The starting design is a nanobody (VHH) aimed at a YCII-related domain-containing protein from Solirubrobacterales.

Target: MPSFLFSFRAPRDYAPTADTRADWNGFFQGLSPHLEDIGNPIFSRQSVGETGGATVLGGYTLINAGSLEEARELAAGCPLVTRGGGVEIGEITPLSEMPGATRAGSQTTTA

Starting nanobody: QVQLQESGGGLVQAGGSLRLSCAASGNTSSINNYGWYRQAPGKEREFVAAINSAGYTVYADSVKGRFTISRDNAKNTVYLQMNSLKPEDTAVYYCASNGKTYWGQGTQVTVSS

Predicted complex (target, then binder):
Amino acid sequence: MPSFLFSFRAPRDYAPTADTRADWNGFFQGLSPHLEDIGNPIFSRQSVGETGGATVLGGYTLINAGSLEEARELAAGCPLVTRGGGVEIGEITPLSEMPGATRAGSQTTTA
Amino acid sequence: QVQLQESGGGLVQAGGSLRLSCAASGNTSSINNYGWYRQAPGKEREFVAAINSAGYTVYADSVKGRFTISRDNAKNTVYLQMNSLKPEDTAVYYCASNGKTYWGQGTQVTVSS
Repeated sequence: MPSFLFSFRAPRDYAPTADTRADWNGFFQGLSPHLEDIGNPIFSRQSVGETGGATVLGGYTLINAGSLEEARELAAGCPLVTRGGGVEIGEITPLSEMPGATRAGSQTTTA
Repeated sequence: QVQLQESGGGLVQAGGSLRLSCAASGNTSSINNYGWYRQAPGKEREFVAAINSAGYTVYADSVKGRFTISRDNAKNTVYLQMNSLKPEDTAVYYCASNGKTYWGQGTQVTVSS
């Protein structure tokens, strides 16, 4: 079953409160059958290169789902979606599907 | 390196309770989260519960309301309180950390009817 990264994108002025804890617990509990790694919040950040936008990296979770659409539906319950943030969802590419894998002589062309 | 060691397993009658412990050692400052998994004979290993550093928890539907995951930061220990045990809870229980990165050796829980 494919793996997906949920990258939680918080508004720059986001401040967790006691009210948001209940919403987050409900969100995580809804992920239970799909949970690969509950992940963690991220509070300390730096950037190299262009990563800008209205939101910042606030945490991550890894899940298993049958498709990107199912992953998107699961992410819709994230408390950030109604608070100026959201979830950036990535399907993790299996190693067997990486393009450009070749025999000896491969150059340093990378992703 | 992180080492995880489970304890507290054993034989218990249906309806009874057990408390599992998992003591972490080594580079414990790198632990982001804990989980409990279980594996019954002839079955796949399945998720039981998880907790992250902010205290958010998740439970498998089959154990929600009966099992509680918790942690004691001073002891670098995570617990699984198992109440209202059923024969179908019989399994080897494994502690894990950072998703499925580090594993303990497992502790046997047997629930008799």

All structures and outcomes here are model predictions, not experimental results. Numbering runs sequentially along each chain rather than following an antibody scheme.

The nanobody sits across a target helix (R21 to P33) and the loop after it (L35 to P41). In CDR2, Y56 and V58 lie against the helix, while S53 hydrogen-bonds to target N40. In CDR1, N32 and N33 reach target D37 through N40. Framework residues F47 and K64 touch target L35 and Q29, respectively. Each candidate is built on the best design so far, called the template, and compared with it.

## Candidate 1

With G55L+V58F in place, the target is predicted to be engaged far less well than by the template. In CDR2, L55 finds no lasting contact, and F58 keeps valine's hydrophobic partners but loses target Q29. The ring may fit poorly, or the turn may need glycine's flexibility; the pair cannot tell us which.

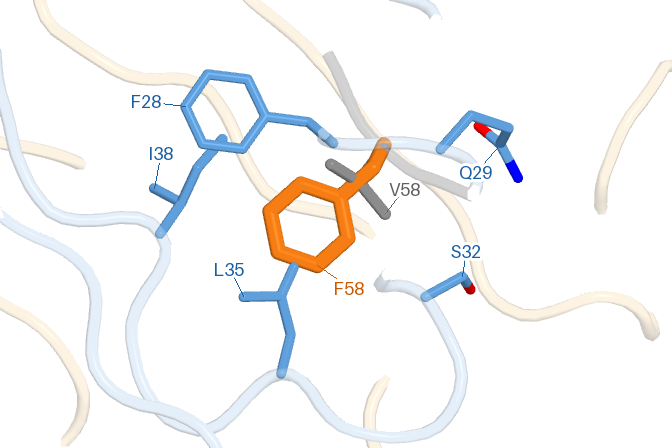
V58F beside target F28, Q29, S32, L35 and I38, with the old side chain gray, the new one orange and the target blue. Here and below, any dashes link polar atoms that lie close in one sampled model; the description keeps to bonds found in a majority of the models.

## Candidate 2

The predicted call on N32E+G99R is that it sharply reduces binding. E32 gives up asparagine's hold on target N40. R99, in CDR3, reaches target D37 and L62, but the binder's F47, A50 and N52 lose their contacts with target L35 or I38, suggesting a shifted pose.

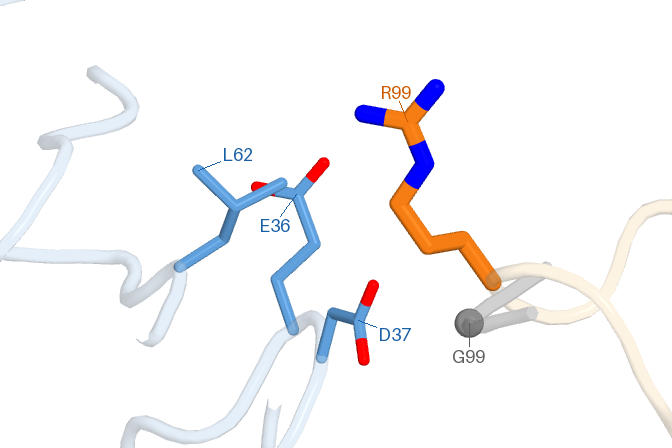
G99R with target E36, D37 and L62.

## Candidate 3

Predicted affinity after G99S is greatly reduced. Glycine only grazes target E36 and D37, whereas serine hydrogen-bonds to D37. However, binder N32 lets go of target N40, and N33 loses its bond to the target's G39 backbone. The new contact seems to come at CDR1's expense.

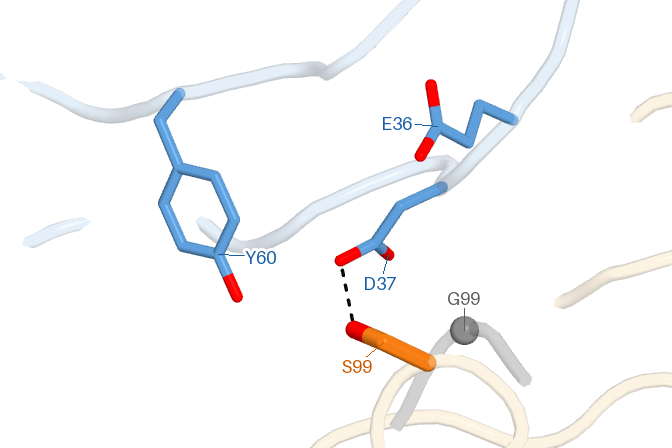
G99S with target E36, D37 and Y60.

## Candidate 4

Following N52F+N98R, the binder is expected to bind much more weakly. N52 lies against target I38 in the template, and N98 skims D37. With both enlarged, the complex cannot be placed reliably, so there are no new contacts to interpret.

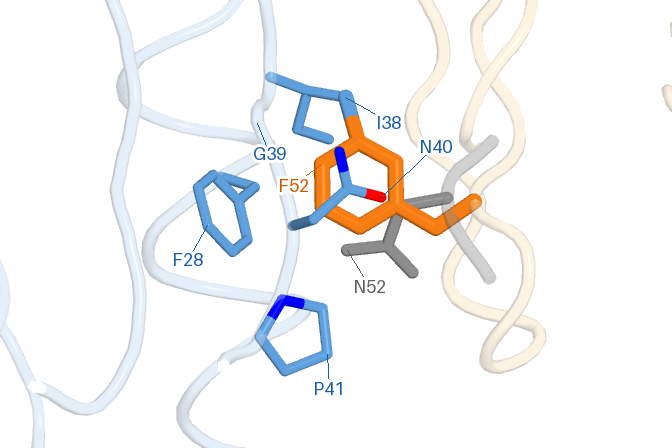
N52F with target F28, I38, G39, N40 and P41.

## Candidate 5

For the N98P variant, we'd expect binding far weaker than the template's. This CDR3 position hardly meets target D37 before or after, yet binder N32 loses target N40. Proline restricts the backbone and removes its NH, so the harm may travel indirectly through loop shape.

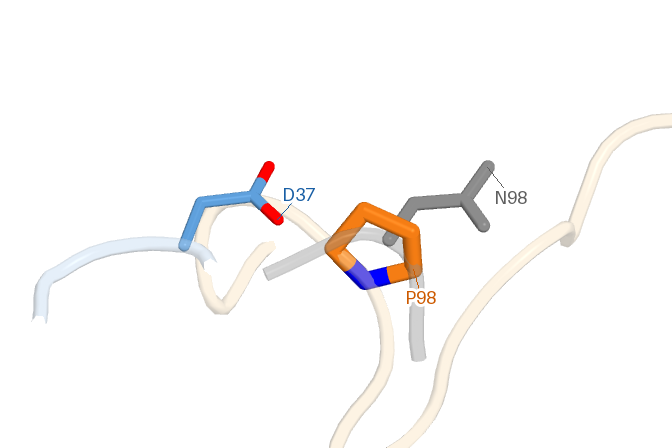
N98P near target D37.

## Candidate 6

With N32D+N33R in place, the target is engaged better in the model. Where N33 hydrogen-bonds to target D37, R33 forms a salt bridge, and it also lies along I38 and G39 and hydrogen-bonds to target Y60. D32 stays against target N40 without the earlier backbone bond. A long cation suits this acidic spot, although the gain belongs to the pair. Both substitutions enter the template.

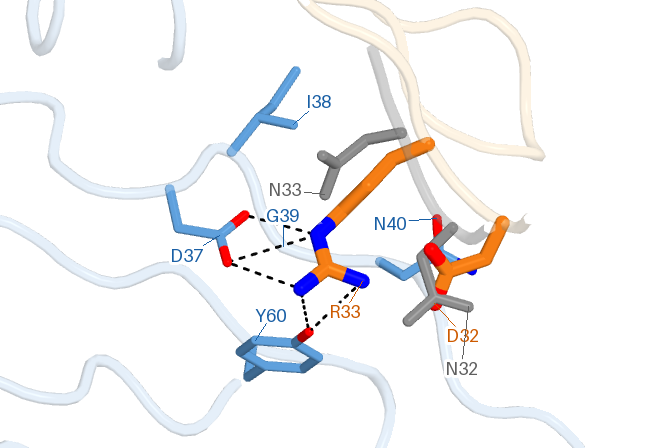
N33R and N32D with target D37, I38, G39, N40 and Y60.

## Candidate 7

T57H is predicted to enhance binding. In the current template, T57 only brushes the target helix. H57 rests against target N25 and hydrogen-bonds to it through both backbone and side chain, and binder V58 regains the Q29 contact it lacks in the template. The polar ring appears to have the reach that threonine lacks. H57 is carried forward.

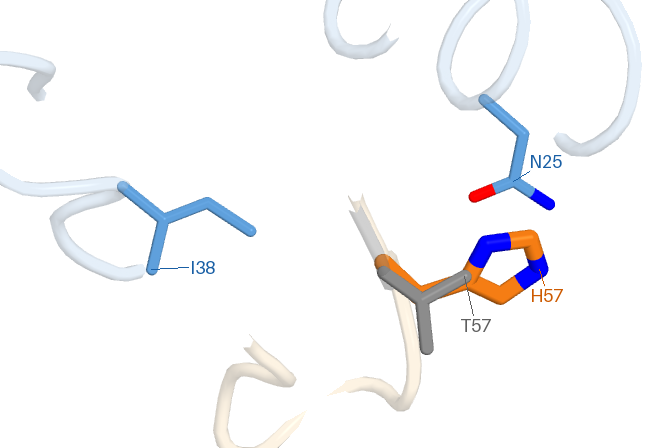
T57H with target N25 and I38.

## Candidate 8

Computed affinity after Y56N+Y59L is much lower. Y56 covers target R21, W24 and F28, but the smaller asparagine keeps only F28. L59 retains the backbone bond to target Q29 and loses the one to S32. Binder A54 and H57 also lose backbone bonds, so CDR2 seems to loosen along the helix.

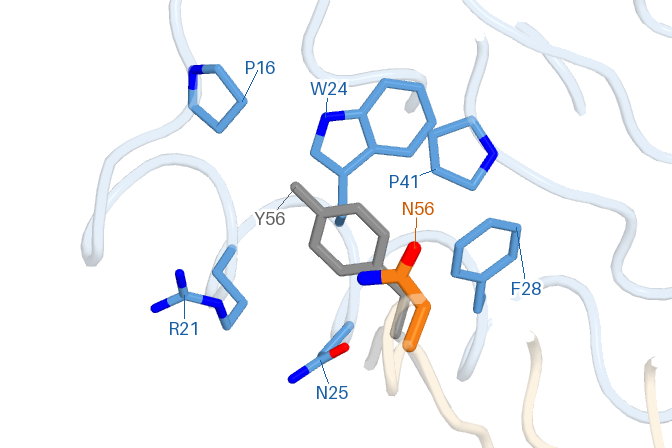
Y56N with target P16, R21, W24, N25, F28 and P41.

## Candidate 9

Following G99R alone, the binder is predicted to bind more weakly. Arginine adds a salt bridge to target D37 and a contact with L62, while binder N52 loses target P41. Since R33 already pairs with D37, another cation may have little to offer there.

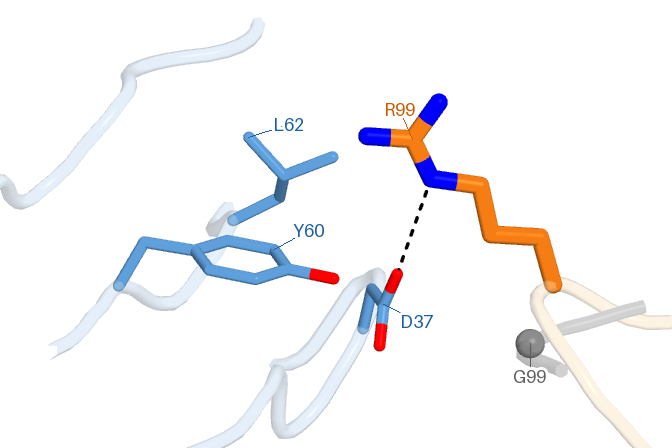
G99R with target D37, Y60 and L62.

## Candidate 10

For R33S+H57T, we'd expect binding well below the template's. S33 hydrogen-bonds to target D37 but has neither the charge for a salt bridge nor arginine's reach to Y60. T57 drops the bonds to target N25. New backbone bonds along the target loop evidently do not compensate.

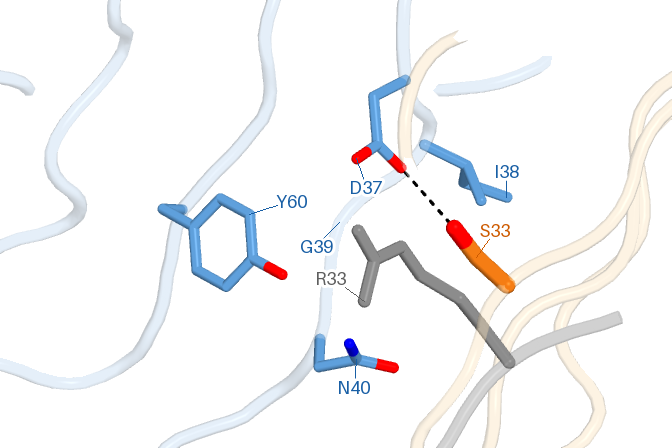
R33S with target D37, I38, G39, N40 and Y60.

## Candidate 11

With V58I+K100N in place, modelled engagement is worse than the template's. Like phenylalanine earlier, I58 keeps the hydrophobic patch but loses target Q29. N100 gives up lysine's faint contact with target E36. Either extra bulk at 58 or lost charge near the acidic loop could be responsible.

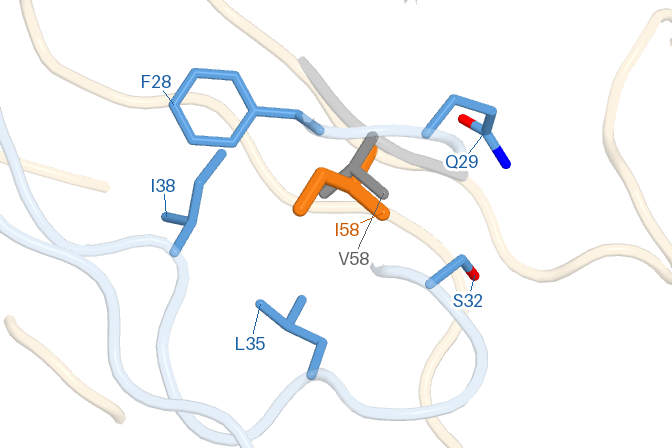
V58I with target F28, Q29, S32, L35 and I38.

## Candidate 12

The predicted call on A50M+Y56Q is that it does little to binding. M50 extends alanine's contact with target I38 to L35 and D37. Q56 keeps target W24 and F28 but loses R21, and binder R33 comes off I38. A gain may offset a loss, or both substitutions may be neutral. The template stays.

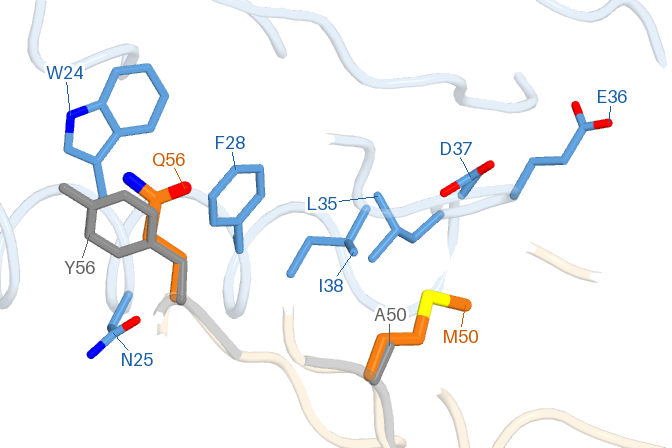
Y56Q and A50M with target W24, N25, F28, L35, E36, D37 and I38.

## Candidate 13

Predicted affinity after A54G is essentially unchanged. Removing the methyl group costs a contact with target P41, but the backbone bond to R21 survives, and binder D32 and N52 gain hydrogen bonds to the target loop. The methyl looks dispensable, though the template keeps it.

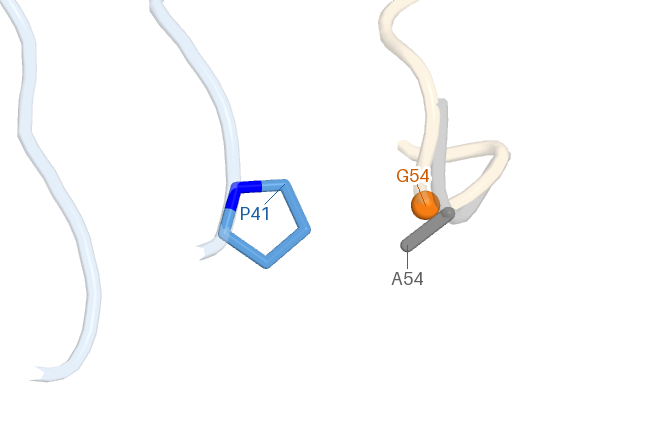
A54G beside target P41.

## Candidate 14

Following R33N+H57T, the binder is expected to bind far more weakly. N33 trades the salt bridge for hydrogen bonds to target D37 and G39, and T57 lets go of N25. This is the starting design plus N32D, and D32 does not rescue it despite new bonds to target N40 and Y60.

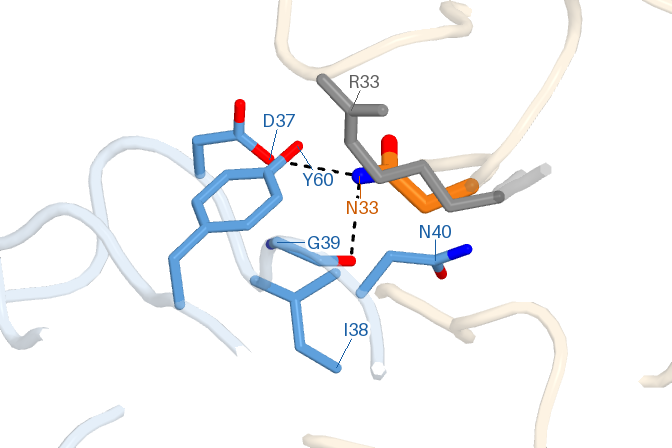
R33N with target D37, I38, G39, N40 and Y60.

## Candidate 15

For Y59K, we'd expect much weaker binding than the template's. Like leucine, lysine keeps the backbone bond to target Q29 and loses the one to S32. Farther away, binder R33 loses target Y60, and D32 and N52 come off N40. Tyrosine bonds through its backbone, so its ring may matter by supporting CDR2's shape.

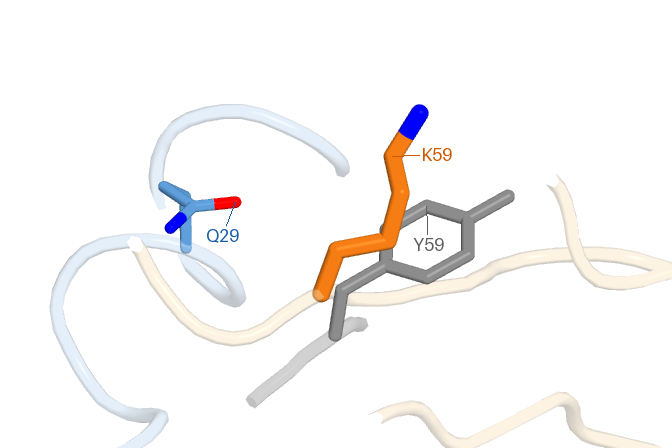
Y59K beside target Q29.

## Candidate 16

With H57S+G99Y in place, predicted engagement is far poorer. S57 is apparently too short to hold target N25. Y99 gains contacts with target E36 and D37, including a bond to the E36 backbone, but again a larger residue at 99 brings no net benefit.

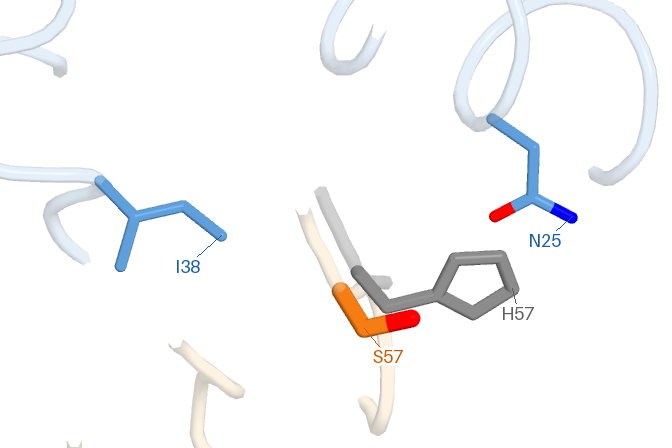
H57S with target N25 and I38.

## Candidate 17

Y56L+H57T is predicted to reduce binding. L56 keeps target W24 and F28 and exchanges R21 for I38, a reasonable match for a hydrophobic side chain. T57 makes no lasting contact, so losing target N25 is a plausible cause, though it is not isolated here.

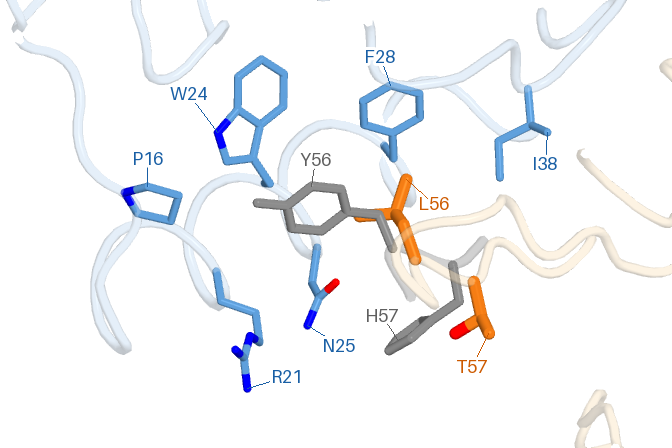
Y56L and H57T with target P16, R21, W24, N25, F28 and I38.

## Candidate 18

Computed affinity after N52G drops steeply. In the template, N52 nestles against target N40 and P41; with glycine, the model finds no trustworthy binding arrangement. Asparagine may both fill this space and brace the CDR2 turn.

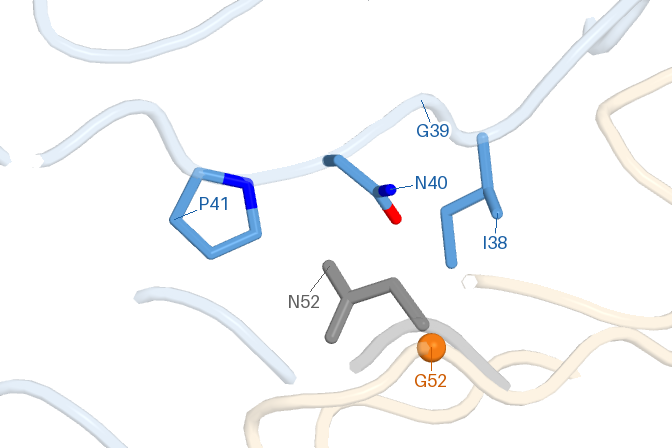
N52G with target I38, G39, N40 and P41.

## Candidate 19

Following R33S alone, the binder is predicted to bind much more weakly. Serine keeps a hydrogen bond to target D37, but the salt bridge and the contacts with I38, G39 and Y60 disappear. Binder D32, N52 and V58 also lose contacts. This isolates R33 as important, probably for both charge and length.

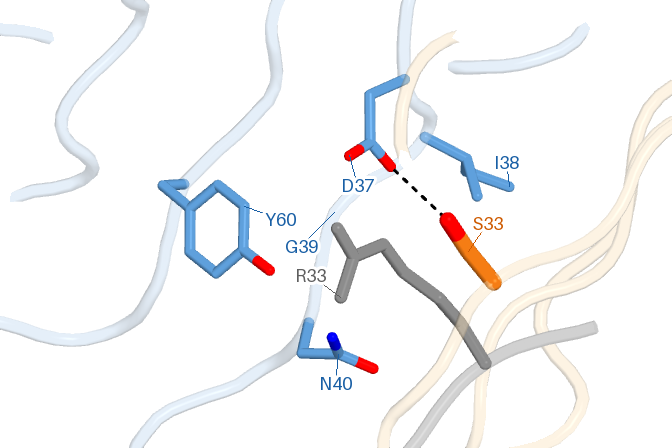
R33S with target D37, I38, G39, N40 and Y60.

## What the predictions favor

The best design is candidate 7, carrying N32D+N33R+T57H. It is predicted to bind better than the start, and its interface is modelled with confidence.

Final nanobody: QVQLQESGGGLVQAGGSLRLSCAASGNTSSIDRYGWYRQAPGKEREFVAAINSAGYHVYADSVKGRFTISRDNAKNTVYLQMNSLKPEDTAVYYCASNGKTYWGQGTQVTVSS

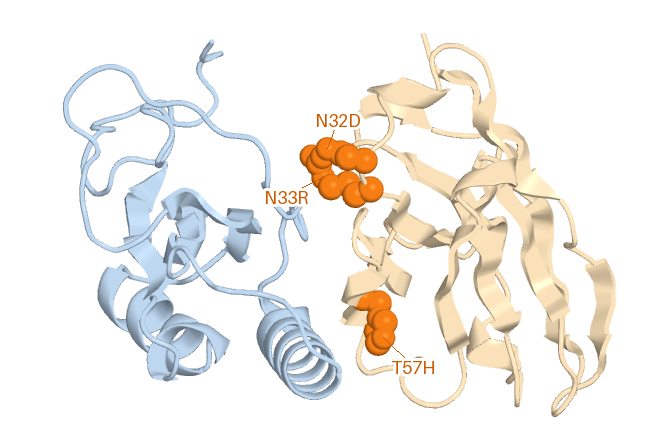
The final complex, with the target pale blue, the binder pale orange and side chains that differ from the start as orange spheres.

The predictions favor a long, positive side chain at binder position 33, spanning target D37 to Y60, and histidine at 57 to hydrogen-bond with target N25. At target N40 and P41, they favor the compact polar group of binder D32, N52 and S53, although S53 is never varied.

Along the helix, the favored design has V58 on the patch formed by target F28, L35 and I38, with Y59 beside Q29 and S32. Binder position 56 wants enough side chain to cover target W24 and F28: tyrosine does so, and glutamine is tolerated alongside M50. Position 54 can do without its methyl.

The predictions argue against shortening R33, stripping N52, putting lysine at 59 or proline at 98, and replacing G99, where new contacts with the target's acidic loop never bring a net gain. Larger residues at 52 and 58 also fare poorly, though they appear only in paired substitutions.